The target is a TPR-repeat protein from Methanothrix harundinacea, a chain of paired helices. The binder is an antibody Fv, made of a VH and a VL domain. Every structure and every outcome below is computed, not measured, so real binding could differ from what is described.

Target sequence: MKRPSEALDCYDVAAGIDPTDGAVWRNRGTILQSLGRLEEAVESYDRALAIDPASADLWYIRGTALDGLMRHEEAIESYDSALAINPGDARSWNRKGDAFYKLGQHRKAVECYDKFIELSSR

Starting design: VH: EVKLEESGGGLVQPGGSMKLSCAASGFDFSNSRMDWVRQSPEKGLEWVAEIVSKSMNYAIHYAESVKGRFTVSRDDSKSSVYLQMNSLRAEDTGIYYCSGPTLKYWGQGTLVTVSA VL: QVVLTQSPGIMSASPGEKVTITCSASSSLIQLYWFQQKPGTSPKLWIYSASNLASGVPARFRGSGSGTSYSLTISRMEAEDAATYYCQQNFQYPKTFGGGTKLEIK

Modelled complex:
């Protein structure tokens, strides 16, 4: 209602001024996600990734938005892209496990959770 | 770096109510499932409840022994999970731990004593 | 509900002795965890998915088993291994723990 909608208006203006600024698209996506506008959030993250595809964190948050849309196979692909950049990202393993669990693929979920445990224990 | 800190335990009479809190930091709390686990000398470790992330619909599961009496909830803006305990019984006495995801991280626990 | 039955409930072992504790499940499991707990502390994840040692766990520990039958083995008991060990399954609701095995040093 209040502050997120005002922030979104600011980022819409900023994207109009410089549509090649990946940080603007990423921040726009996070505001949209906080508002529950998940399809638009994914579109904003995709614009940010087109500018800088080597951001593991951005692939990760895109995956969380896709999970929120119940698009769990696509979320897993997004987490895999994050893991290709940063294989040590325990967060992505945990979320991938949750996505596989939701899809009923319990053995694959266990494999992901095992990686999460391994990387978190250090 | 990871920290889970339970609070809100204490002495309560049978039939009473109590709300436990767990403050989390050092991991991606808002995207993580969280559990409450309790421990007593008589029963050892006993899983109590689980709450999953918003993107997984905040799915909730309870142990049979607490269904209808306990309510788990979370506030992601405060990185906190809560356990509202109503209609408390002597057998609910124990140390209550906040744990997750996948029971990897554990707090120090908070003691709940239900005694007349 | 999946019931996990640990055996023995209590045991003692001398330094250097081989220790085996068991966990039997009332139905087949996808995963089984082991936790170690010392008095006054929180449980620690010790072995995950039946056989993987958590970080910092001495190599003398081994987990094994599948289906309904699991074990935790210490090849040579050391004083620091005295603790209570719990098995736990995390995938079939309600999540359940075994009753624990208290391992004491002689």
């Amino acid at each position: 209602m209040k502050r997120p909608s005002e922030a979104l208006d600011c980022y819409d203006v900023a994207a109009g001024i410089d549509p090649t600024d990946g940080a603007v698209w990423r921040n726009r996506g996070t505001i949209l996600q906080s508002l529950g506008r998940l399809e638009e959030a994914v579109e904003s993250y995709d614009r940010a990734l087109a500018i800088d595809p080597a951001s593991a964190d951005l692939w990760y948050i895109r995956g969380t938005a896709l999970d929120g849309l119940m698009r769990h196979e696509e979320a897993i692909e997004s987490y895999d892209s994050a893991l290709a950049i940063n294989p040590g990202d325990a967060r992505s393993w945990n979320r991938k496990g949750d996505a596989f669990y939701k899809l009923g693929q319990h053995r694959k979920a266990v494999e992901c959770y095992d990686k999460f445990i391994e990387l978190s224990s250090r | 770096e990871v920290k889970l800190e339970e609070s809100g335990g204490g002495l309560v009479q049978p039939g009473g109510s109590m709300k436990l809190s767990c403050a989390a930091s050092g991991f991606d709390f808002s995207n993580s499932r969280m559990d409450w686990v309790r421990q007593s000398p008589e029963k050892g470790l006993e899983w109590v409840a689980e709450i999953v992330s918003k993107s997984m619909n905040y799915a909730i599961h309870y142990a049979e022994s607490v269904k209808g009496r306990f309510t788990v909830s979370r506030d992601d803006s405060k990185s906190s999970v809560y356990l509202q305990m109503n209609s408390l019984r002597a057998e609910d006495t124990g140390i209550y731990y906040c744990s997750g995801p996948t029971l990897k991280y554990w707090g120090q626990g908070t003691l709940v004593t239900v005694s007349a | 509900q999946v019931v996990l039955t640990q055996s023995p409930g209590i045991m003692s072992a001398s330094p250097g002795e081989k220790v085996t504790i068991t966990c039997s499940a009332s139905s087949s499991l996808i995963q089984l965890y082991w936790f170690q707990q010392k008095p006054g502390t929180s449980p620690k994840l010790w072995i995950y998915s039946a056989s993987n040692l958590a970080s910092g766990v001495p190599a003398r520990f081994r987990g094994s088993g599948s289906g309904t039958s699991y074990s935790l083995t210490i090849s040579r008991m050391e004083a620091e291994d005295a603790a209570t060990y719990y098995c736990q399954q995390n995938f079939q609701y309600p999540k359940t723990f075994g009753g624990g095995t208290k391992l004491e040093i002689k």

Residues are numbered sequentially along each chain, not by an antibody scheme.

In the starting model, VH lies across several helices. In CDR-H1, D28 hydrogen-bonds to target Y60 and packs on R91, the backbone of N31 hydrogen-bonds to R95, and R33 forms a salt bridge with D98. In CDR-H2, S53 and S55 hydrogen-bond to R95, while M56 fills a pocket lined by D67, H72, D98, A99 and K102. CDR-H3 reaches the end of the target chain, where K104 meets F116 and S121. VL covers the last helices: F91 packs on Y101, V110 and Y113, Y48 and L45 rest on I117, and S49 hydrogen-bonds to D114.

Each round makes one or more replacements in the template, the running best design, and compares the result with it.

## Round 1: VH S55Y + K104S, VL S55Q

These replacements fall in CDR-H2, CDR-H3 and CDR-L2. The variant is expected to be a much weaker binder, so the template stays. In the template, VH S55 hydrogen-bonds to target R95, and VH K104 packs on F116 and S121 and hydrogen-bonds to S121. Y55 packs on T64 and R95 without that hydrogen bond, and S104 has no steady contact. VL Q55 does gain hydrogen bonds to the backbone of S121 and R122. A likely reason for the drop is that serine is too short to replace lysine's reach, though the three changes cannot be separated.

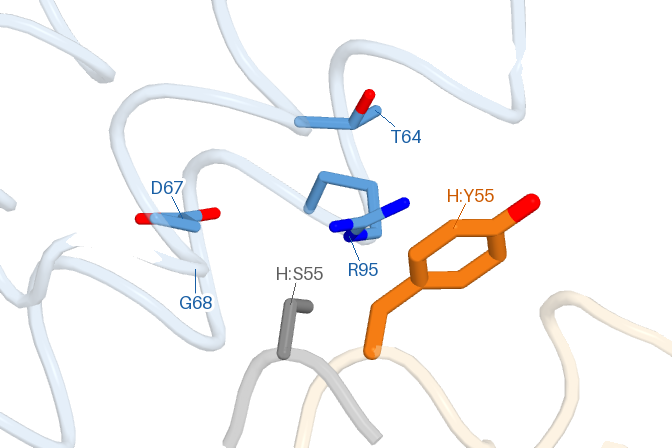
VH S55Y, with the old side chain in gray, the new one in orange and target residues T64, D67, G68 and R95 in blue. These views use one predicted model apiece and draw its polar contacts as dashes; a bond that most other predictions lack is treated as absent in the text.

## Round 2: VL Y33S

Here a CDR-L1 tyrosine becomes serine, and the result is expected to be a much weaker binder. The template is kept. Y33 only grazes target I117, and S33 does not reach it steadily. The whole modelled pose also moves, and VH loses the D28 contacts with Y60 and R91 and the N31 backbone hydrogen bond to R95. Loss of a large aromatic side chain beside I117 may contribute, but so light a contact does not explain so large a drop.

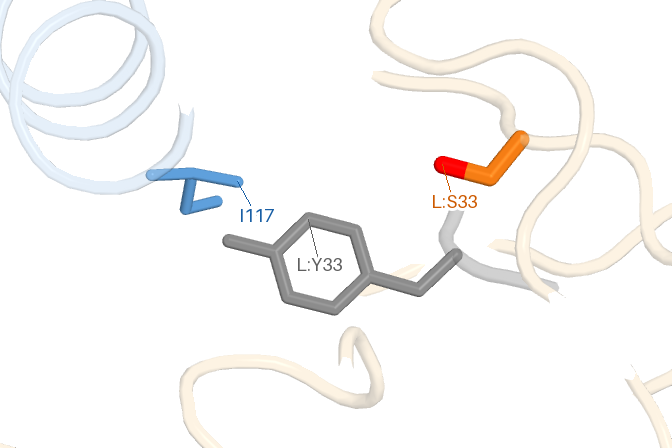
VL Y33S beside target residue I117.

## Round 3: VL A54V

This replacement enlarges a small nonpolar side chain in CDR-L2. It is expected to give a stronger binder and becomes the new template. A54 has no steady contact with the target, whereas V54 lightly touches I117. Nearby, VL S55 loses its packing on S121. Valine's extra nonpolar surface suits isoleucine, but the contacts account for the gain only thinly.

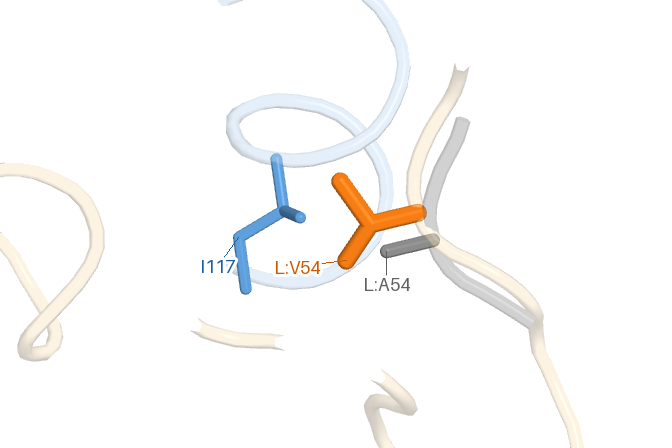
VL A54V beside target residue I117.

## Round 4: VH R33N

In the middle of CDR-H1, a charged side chain gives way to a shorter, neutral one. The variant is expected to bind about as well as the template, which stays in place. R33 holds target D98 through a salt bridge, and N33 holds it through a hydrogen bond. VH N31 no longer packs on R95, while VH K104 and VL S55 both gain contact with S121. It seems that D98 can be satisfied by a polar partner without a full charge.

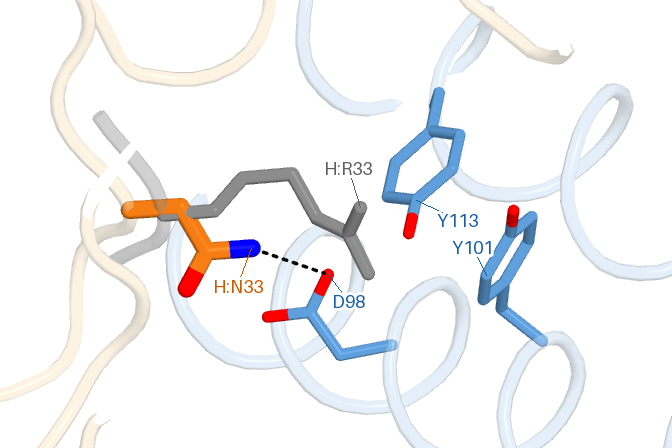
VH R33N with target residues D98, Y101 and Y113.

## Round 5: VH S55M, VL S49M + F91L

Two serines become methionine, in CDR-H2 and CDR-L2, and a CDR-L3 phenylalanine becomes leucine. This combination is expected to be a much weaker binder, and the template is unchanged. In the template, VH S55 hydrogen-bonds to target R95 and packs on D67, VL S49 hydrogen-bonds to D114, and VL F91 packs on Y101, V110 and Y113. The variant's modelled placement is too uncertain for its new contacts to be read. Methionine cannot replace serine's hydroxyl, which may be part of the cause.

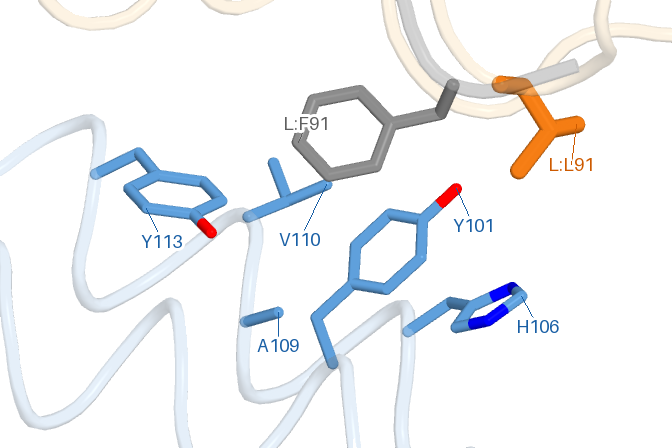
VL F91L, laid onto the earlier design's pose, with target residues Y101, H106, A109, V110 and Y113.

## Round 6: VH S53G + N57D + Y105M

Two CDR-H2 positions and one in CDR-H3 change together. The outcome is again a variant expected to be a much weaker binder, and the template carries on. S53 loses its hydrogen bond to target R95 on becoming glycine, which has no side chain to offer. D57 gains a salt bridge with K102, where N57 only brushed M70. Y105 lightly touched F116, S120, S121 and R122, and M105 holds none of them steadily. The pose shifts too, costing D28 its contacts with Y60 and R91. The new salt bridge evidently does not compensate, but no single replacement can be blamed.

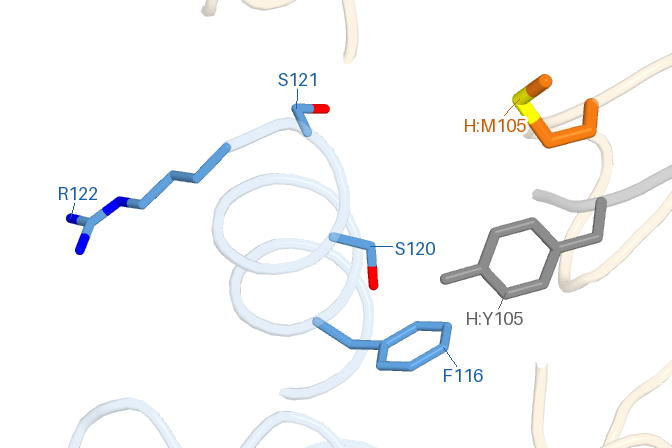
VH Y105M with target residues F116, S120, S121 and R122.

## Round 7: VL Y48R

Y48 is a framework residue that sits against the target's last helix. With arginine there, the design is expected to be a weaker binder, so the template holds. Y48 packs on target D114 and I117. R48 forms salt bridges with D114 and E118 but gives up I117. The pose shifts as well, and VH D28 loses Y60 and R91. Although the charges match, they probably do not repay the loss of aromatic surface on isoleucine.

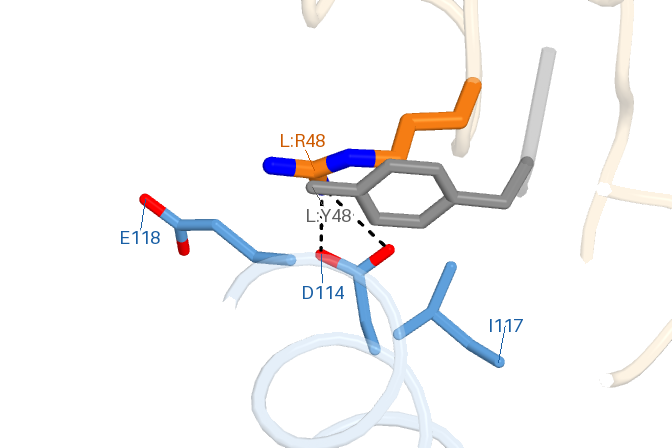
VL Y48R with target residues D114, I117 and E118.

## Round 8: VL Y33D + Y93F

One tyrosine in CDR-L1 becomes aspartate, and another in CDR-L3 loses its hydroxyl. The pair is expected to be a much weaker binder, leaving the template as it was. There, Y33 packs on target I117 and Y93 on Y101. No reliable placement emerges for the variant, so its contacts cannot be described. A negative charge is a poor match for I117, which makes Y33D a plausible culprit, though the two replacements were not separated.

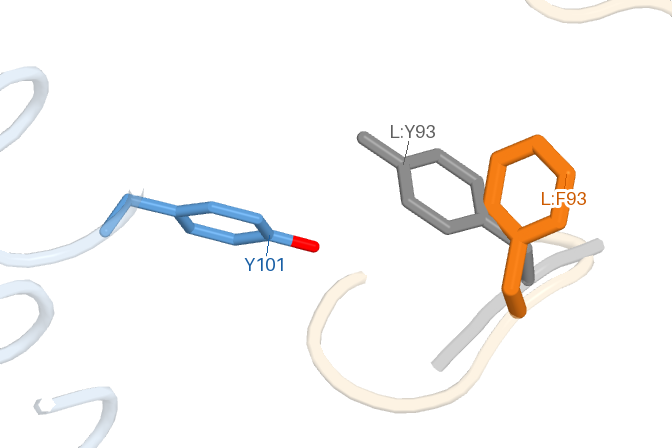
VL Y93F, laid onto the earlier design's pose, with target residue Y101.

## Round 9: VH N57Q, VL F91M

This round lengthens a CDR-H2 amide and exchanges an aromatic CDR-L3 side chain for a flexible one. The result is expected to be a stronger binder and is the new template. N57 barely meets target M70, while Q57 packs on it and hydrogen-bonds to the backbone of G68. F91 packs on Y101, V110 and Y113; M91 keeps the first two and exchanges Y113 for H106. Glutamine's extra length is a reasonable explanation at position 57, but the share owed to each replacement is unknown.

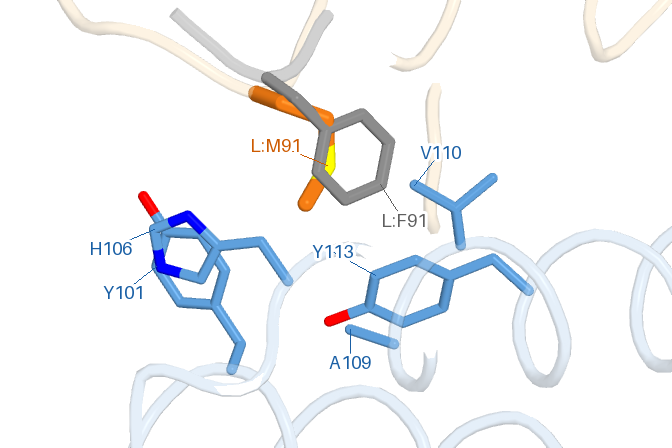
VL F91M with target residues Y101, H106, A109, V110 and Y113.

## Round 10: VH S32A + S53W + S55F

All three serines lie in the VH loops, one in CDR-H1 and two in CDR-H2. Replacing them is expected to produce a much weaker binder, and the template remains. W53 packs on target T64 and R95 and hydrogen-bonds to D98, but the S53 hydrogen bond to R95 is gone. F55 packs on Q33, L38, T64, D67 and G68, yet loses hydrogen bonds to R95 and to the backbone of G68. A32 still lies lightly against N94. Farther away, K104 and Y105 lose contacts at the chain end. Bulky aromatics add contact here, but probably at the expense of better-suited polar bonds.

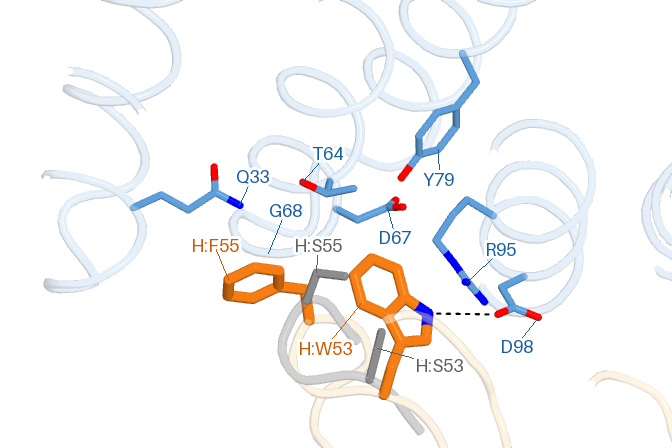
VH S55F and S53W with target residues Q33, T64, D67, G68, Y79, R95 and D98.

## Round 11: VH Q57A, VL Y93W

The CDR-H2 glutamine is cut back to alanine, while a CDR-L3 tyrosine becomes the larger tryptophan. This variant is expected to be a weaker binder, and the template is retained. Q57 had bonded to the backbone of target G68 and packed on M70; A57 does neither. Y93 had packed on Y101, and W93 makes no steady contact. Alanine is too short and nonpolar to do glutamine's work, which probably explains part of the loss.

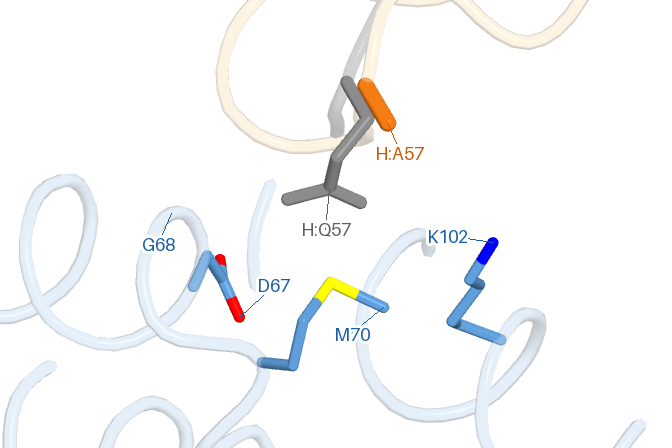
VH Q57A with target residues D67, G68, M70 and K102.

## Round 12: VH D28Q

At the start of CDR-H1, an acidic side chain becomes a neutral amide. The change is expected to make a weaker binder, so it is not carried forward. D28 hydrogen-bonds to target Y60 and packs on Y60 and R91. Q28 keeps only the packing on R91, although N31 picks up a hydrogen bond to Y60. VH S55 and K104 also lose contacts elsewhere. Losing a negative charge near an arginine is a likely cost.

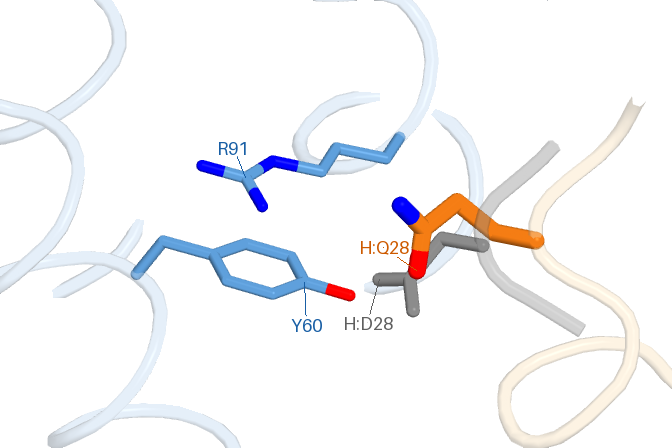
VH D28Q with target residues Y60 and R91.

## Round 13: VH R33F, VL Y48R

R33 in CDR-H1 becomes aromatic, and arginine again replaces the framework tyrosine Y48. Together they are expected to give a much weaker binder, and the template stands. R33 forms the salt bridge with target D98, and Y48 packs on D114, I117 and E118. The variant's placement is not dependable, so no new contacts can be claimed. Phenylalanine cannot pair with an acid as arginine does, a probable contributor alongside Y48R, which is predicted to be unfavorable by itself.

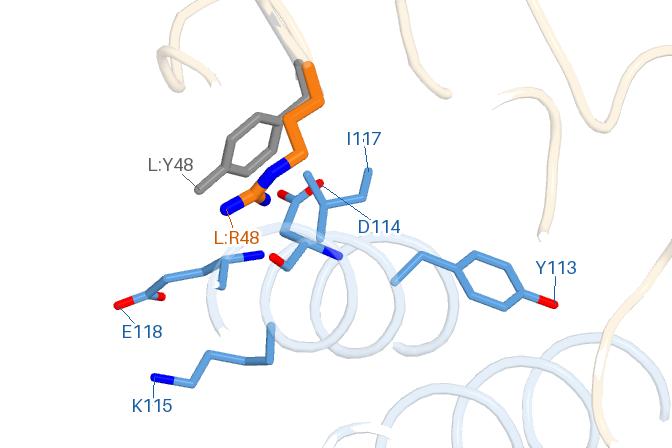
VL Y48R, laid onto the earlier design's pose, with target residues Y113, D114, K115, I117 and E118.

## Round 14: VH N31D + R33N + T102L

Two CDR-H1 residues and one in CDR-H3 are replaced. The design is expected to be a stronger binder and takes over as the template. D31 hydrogen-bonds to target Y60 and packs on it, keeping the backbone hydrogen bond to R95, while D28 lets go of Y60 and R91. N33 exchanges the salt bridge with D98 for a hydrogen bond. T102 packs on Y113 alone, but L102 also covers F116 and I117. Leucine's greasy surface fits those neighbors. Since R33N alone was roughly neutral in an earlier template, the gain may come from the other two or from the combination.

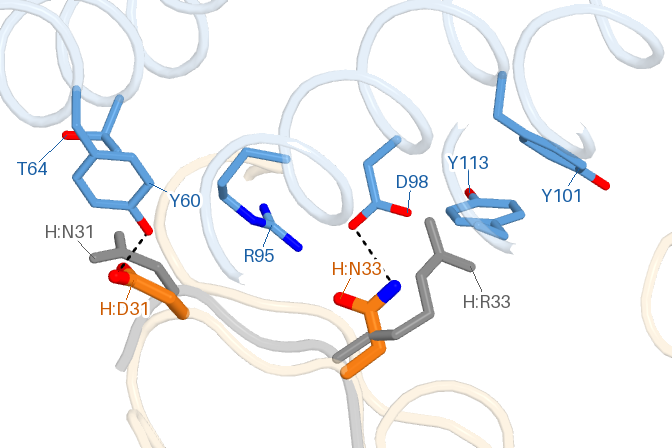
VH N31D and R33N with target residues Y60, T64, R95, D98, Y101 and Y113.

## Round 15: VH N33S, VL Y33R

Both replacements are in first CDR loops, one in each chain. The variant is expected to be a weaker binder, and the template is untouched. N33 hydrogen-bonds to target D98, which S33 does not reach steadily. VL Y33 packs on I117, and R33 has no steady contact. VH D31 also loses its backbone hydrogen bond to R95. Serine is probably too short for D98, and arginine's charge is a poor match for I117.

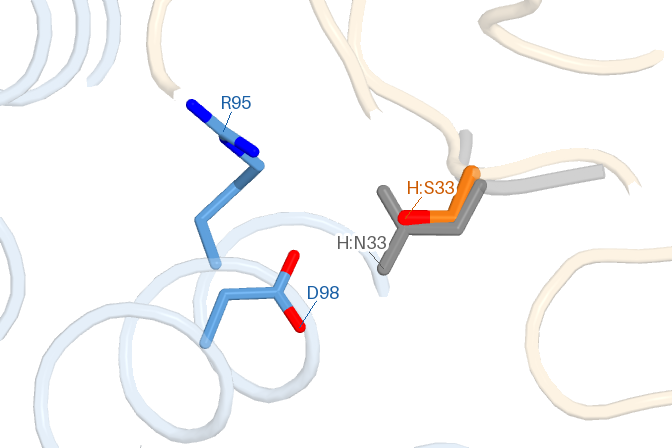
VH N33S with target residues R95 and D98.

## Round 16: VH V52R + M56F, VL N52K

Two replacements lie in CDR-H2 and one in CDR-L2. The variant is expected to match the template, which is not displaced. R52 gains a salt bridge with target D98, and VL K52 gains one with D114. F56 keeps every contact of M56 and adds R95. Against this, VH Q57 loses its hydrogen bond to the backbone of D67, and VL S55 loses one to the backbone of S121. Gains and losses may roughly cancel.

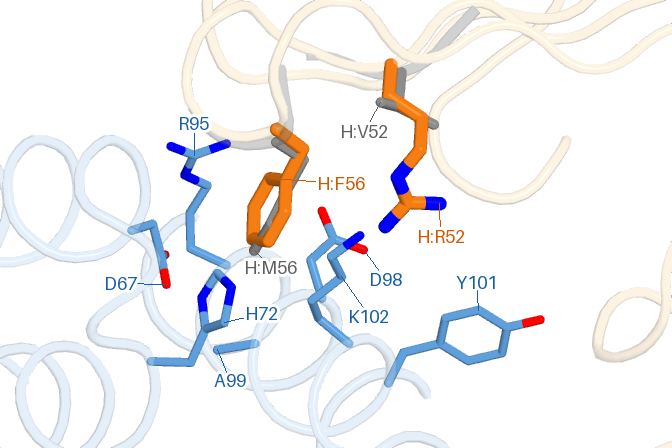
VH M56F and V52R with target residues D67, H72, R95, D98, A99, Y101 and K102.

## The final design

The best design is the template from round 14. It differs from the start by VH N31D, R33N, N57Q and T102L and VL A54V and F91M. It is expected to be a much stronger binder than the starting design, and its modelled interface is confident.

Final design: VH: EVKLEESGGGLVQPGGSMKLSCAASGFDFSDSNMDWVRQSPEKGLEWVAEIVSKSMQYAIHYAESVKGRFTVSRDDSKSSVYLQMNSLRAEDTGIYYCSGPLLKYWGQGTLVTVSA VL: QVVLTQSPGIMSASPGEKVTITCSASSSLIQLYWFQQKPGTSPKLWIYSASNLVSGVPARFRGSGSGTSYSLTISRMEAEDAATYYCQQNMQYPKTFGGGTKLEIK

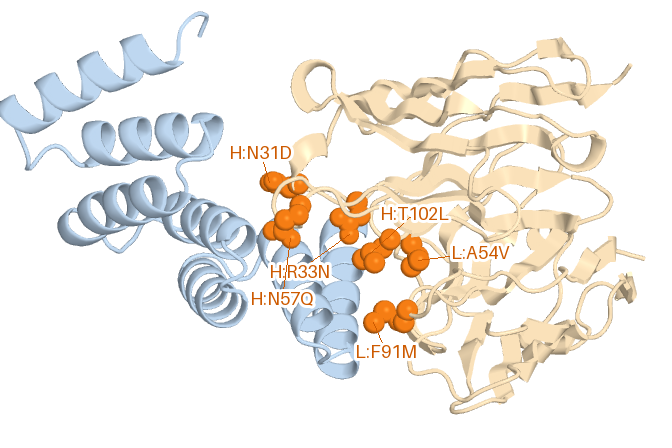
The whole final complex, with the target in pale blue, the binder in pale orange and the side chains that differ from the start as orange spheres.

## What this target wants from a binder

The predictions favor polar side chains where VH crosses the middle helices. Position 33 needs one that reaches D98: arginine and asparagine serve about equally, while serine and phenylalanine appear only in weaker combinations. Serines at 53 and 55 suit R95, and every variant that replaced either fared much worse, though always alongside other changes. An acid near Y60 is useful, at 28 or, in the final model, at 31. At 57, glutamine reaches the backbone of D67 and G68. Position 56 wants a large nonpolar side chain, and methionine or phenylalanine appears to do.

Around I117 the predictions favor nonpolar and aromatic surface. VL Y33 and Y48 are best left as tyrosine: serine at 33 and arginine at 48 are each unfavorable alone. Leucine at VH 102 fits the same region, though its own effect was not isolated. VL 91 accepts methionine against Y101, H106 and V110, and VL Y93 is best kept on Y101, with less certainty.

The main things to avoid are trading I117 contact for charge, even with acids nearby, and crowding the serines of CDR-H2 with bulk. An added salt bridge is no guarantee of a gain.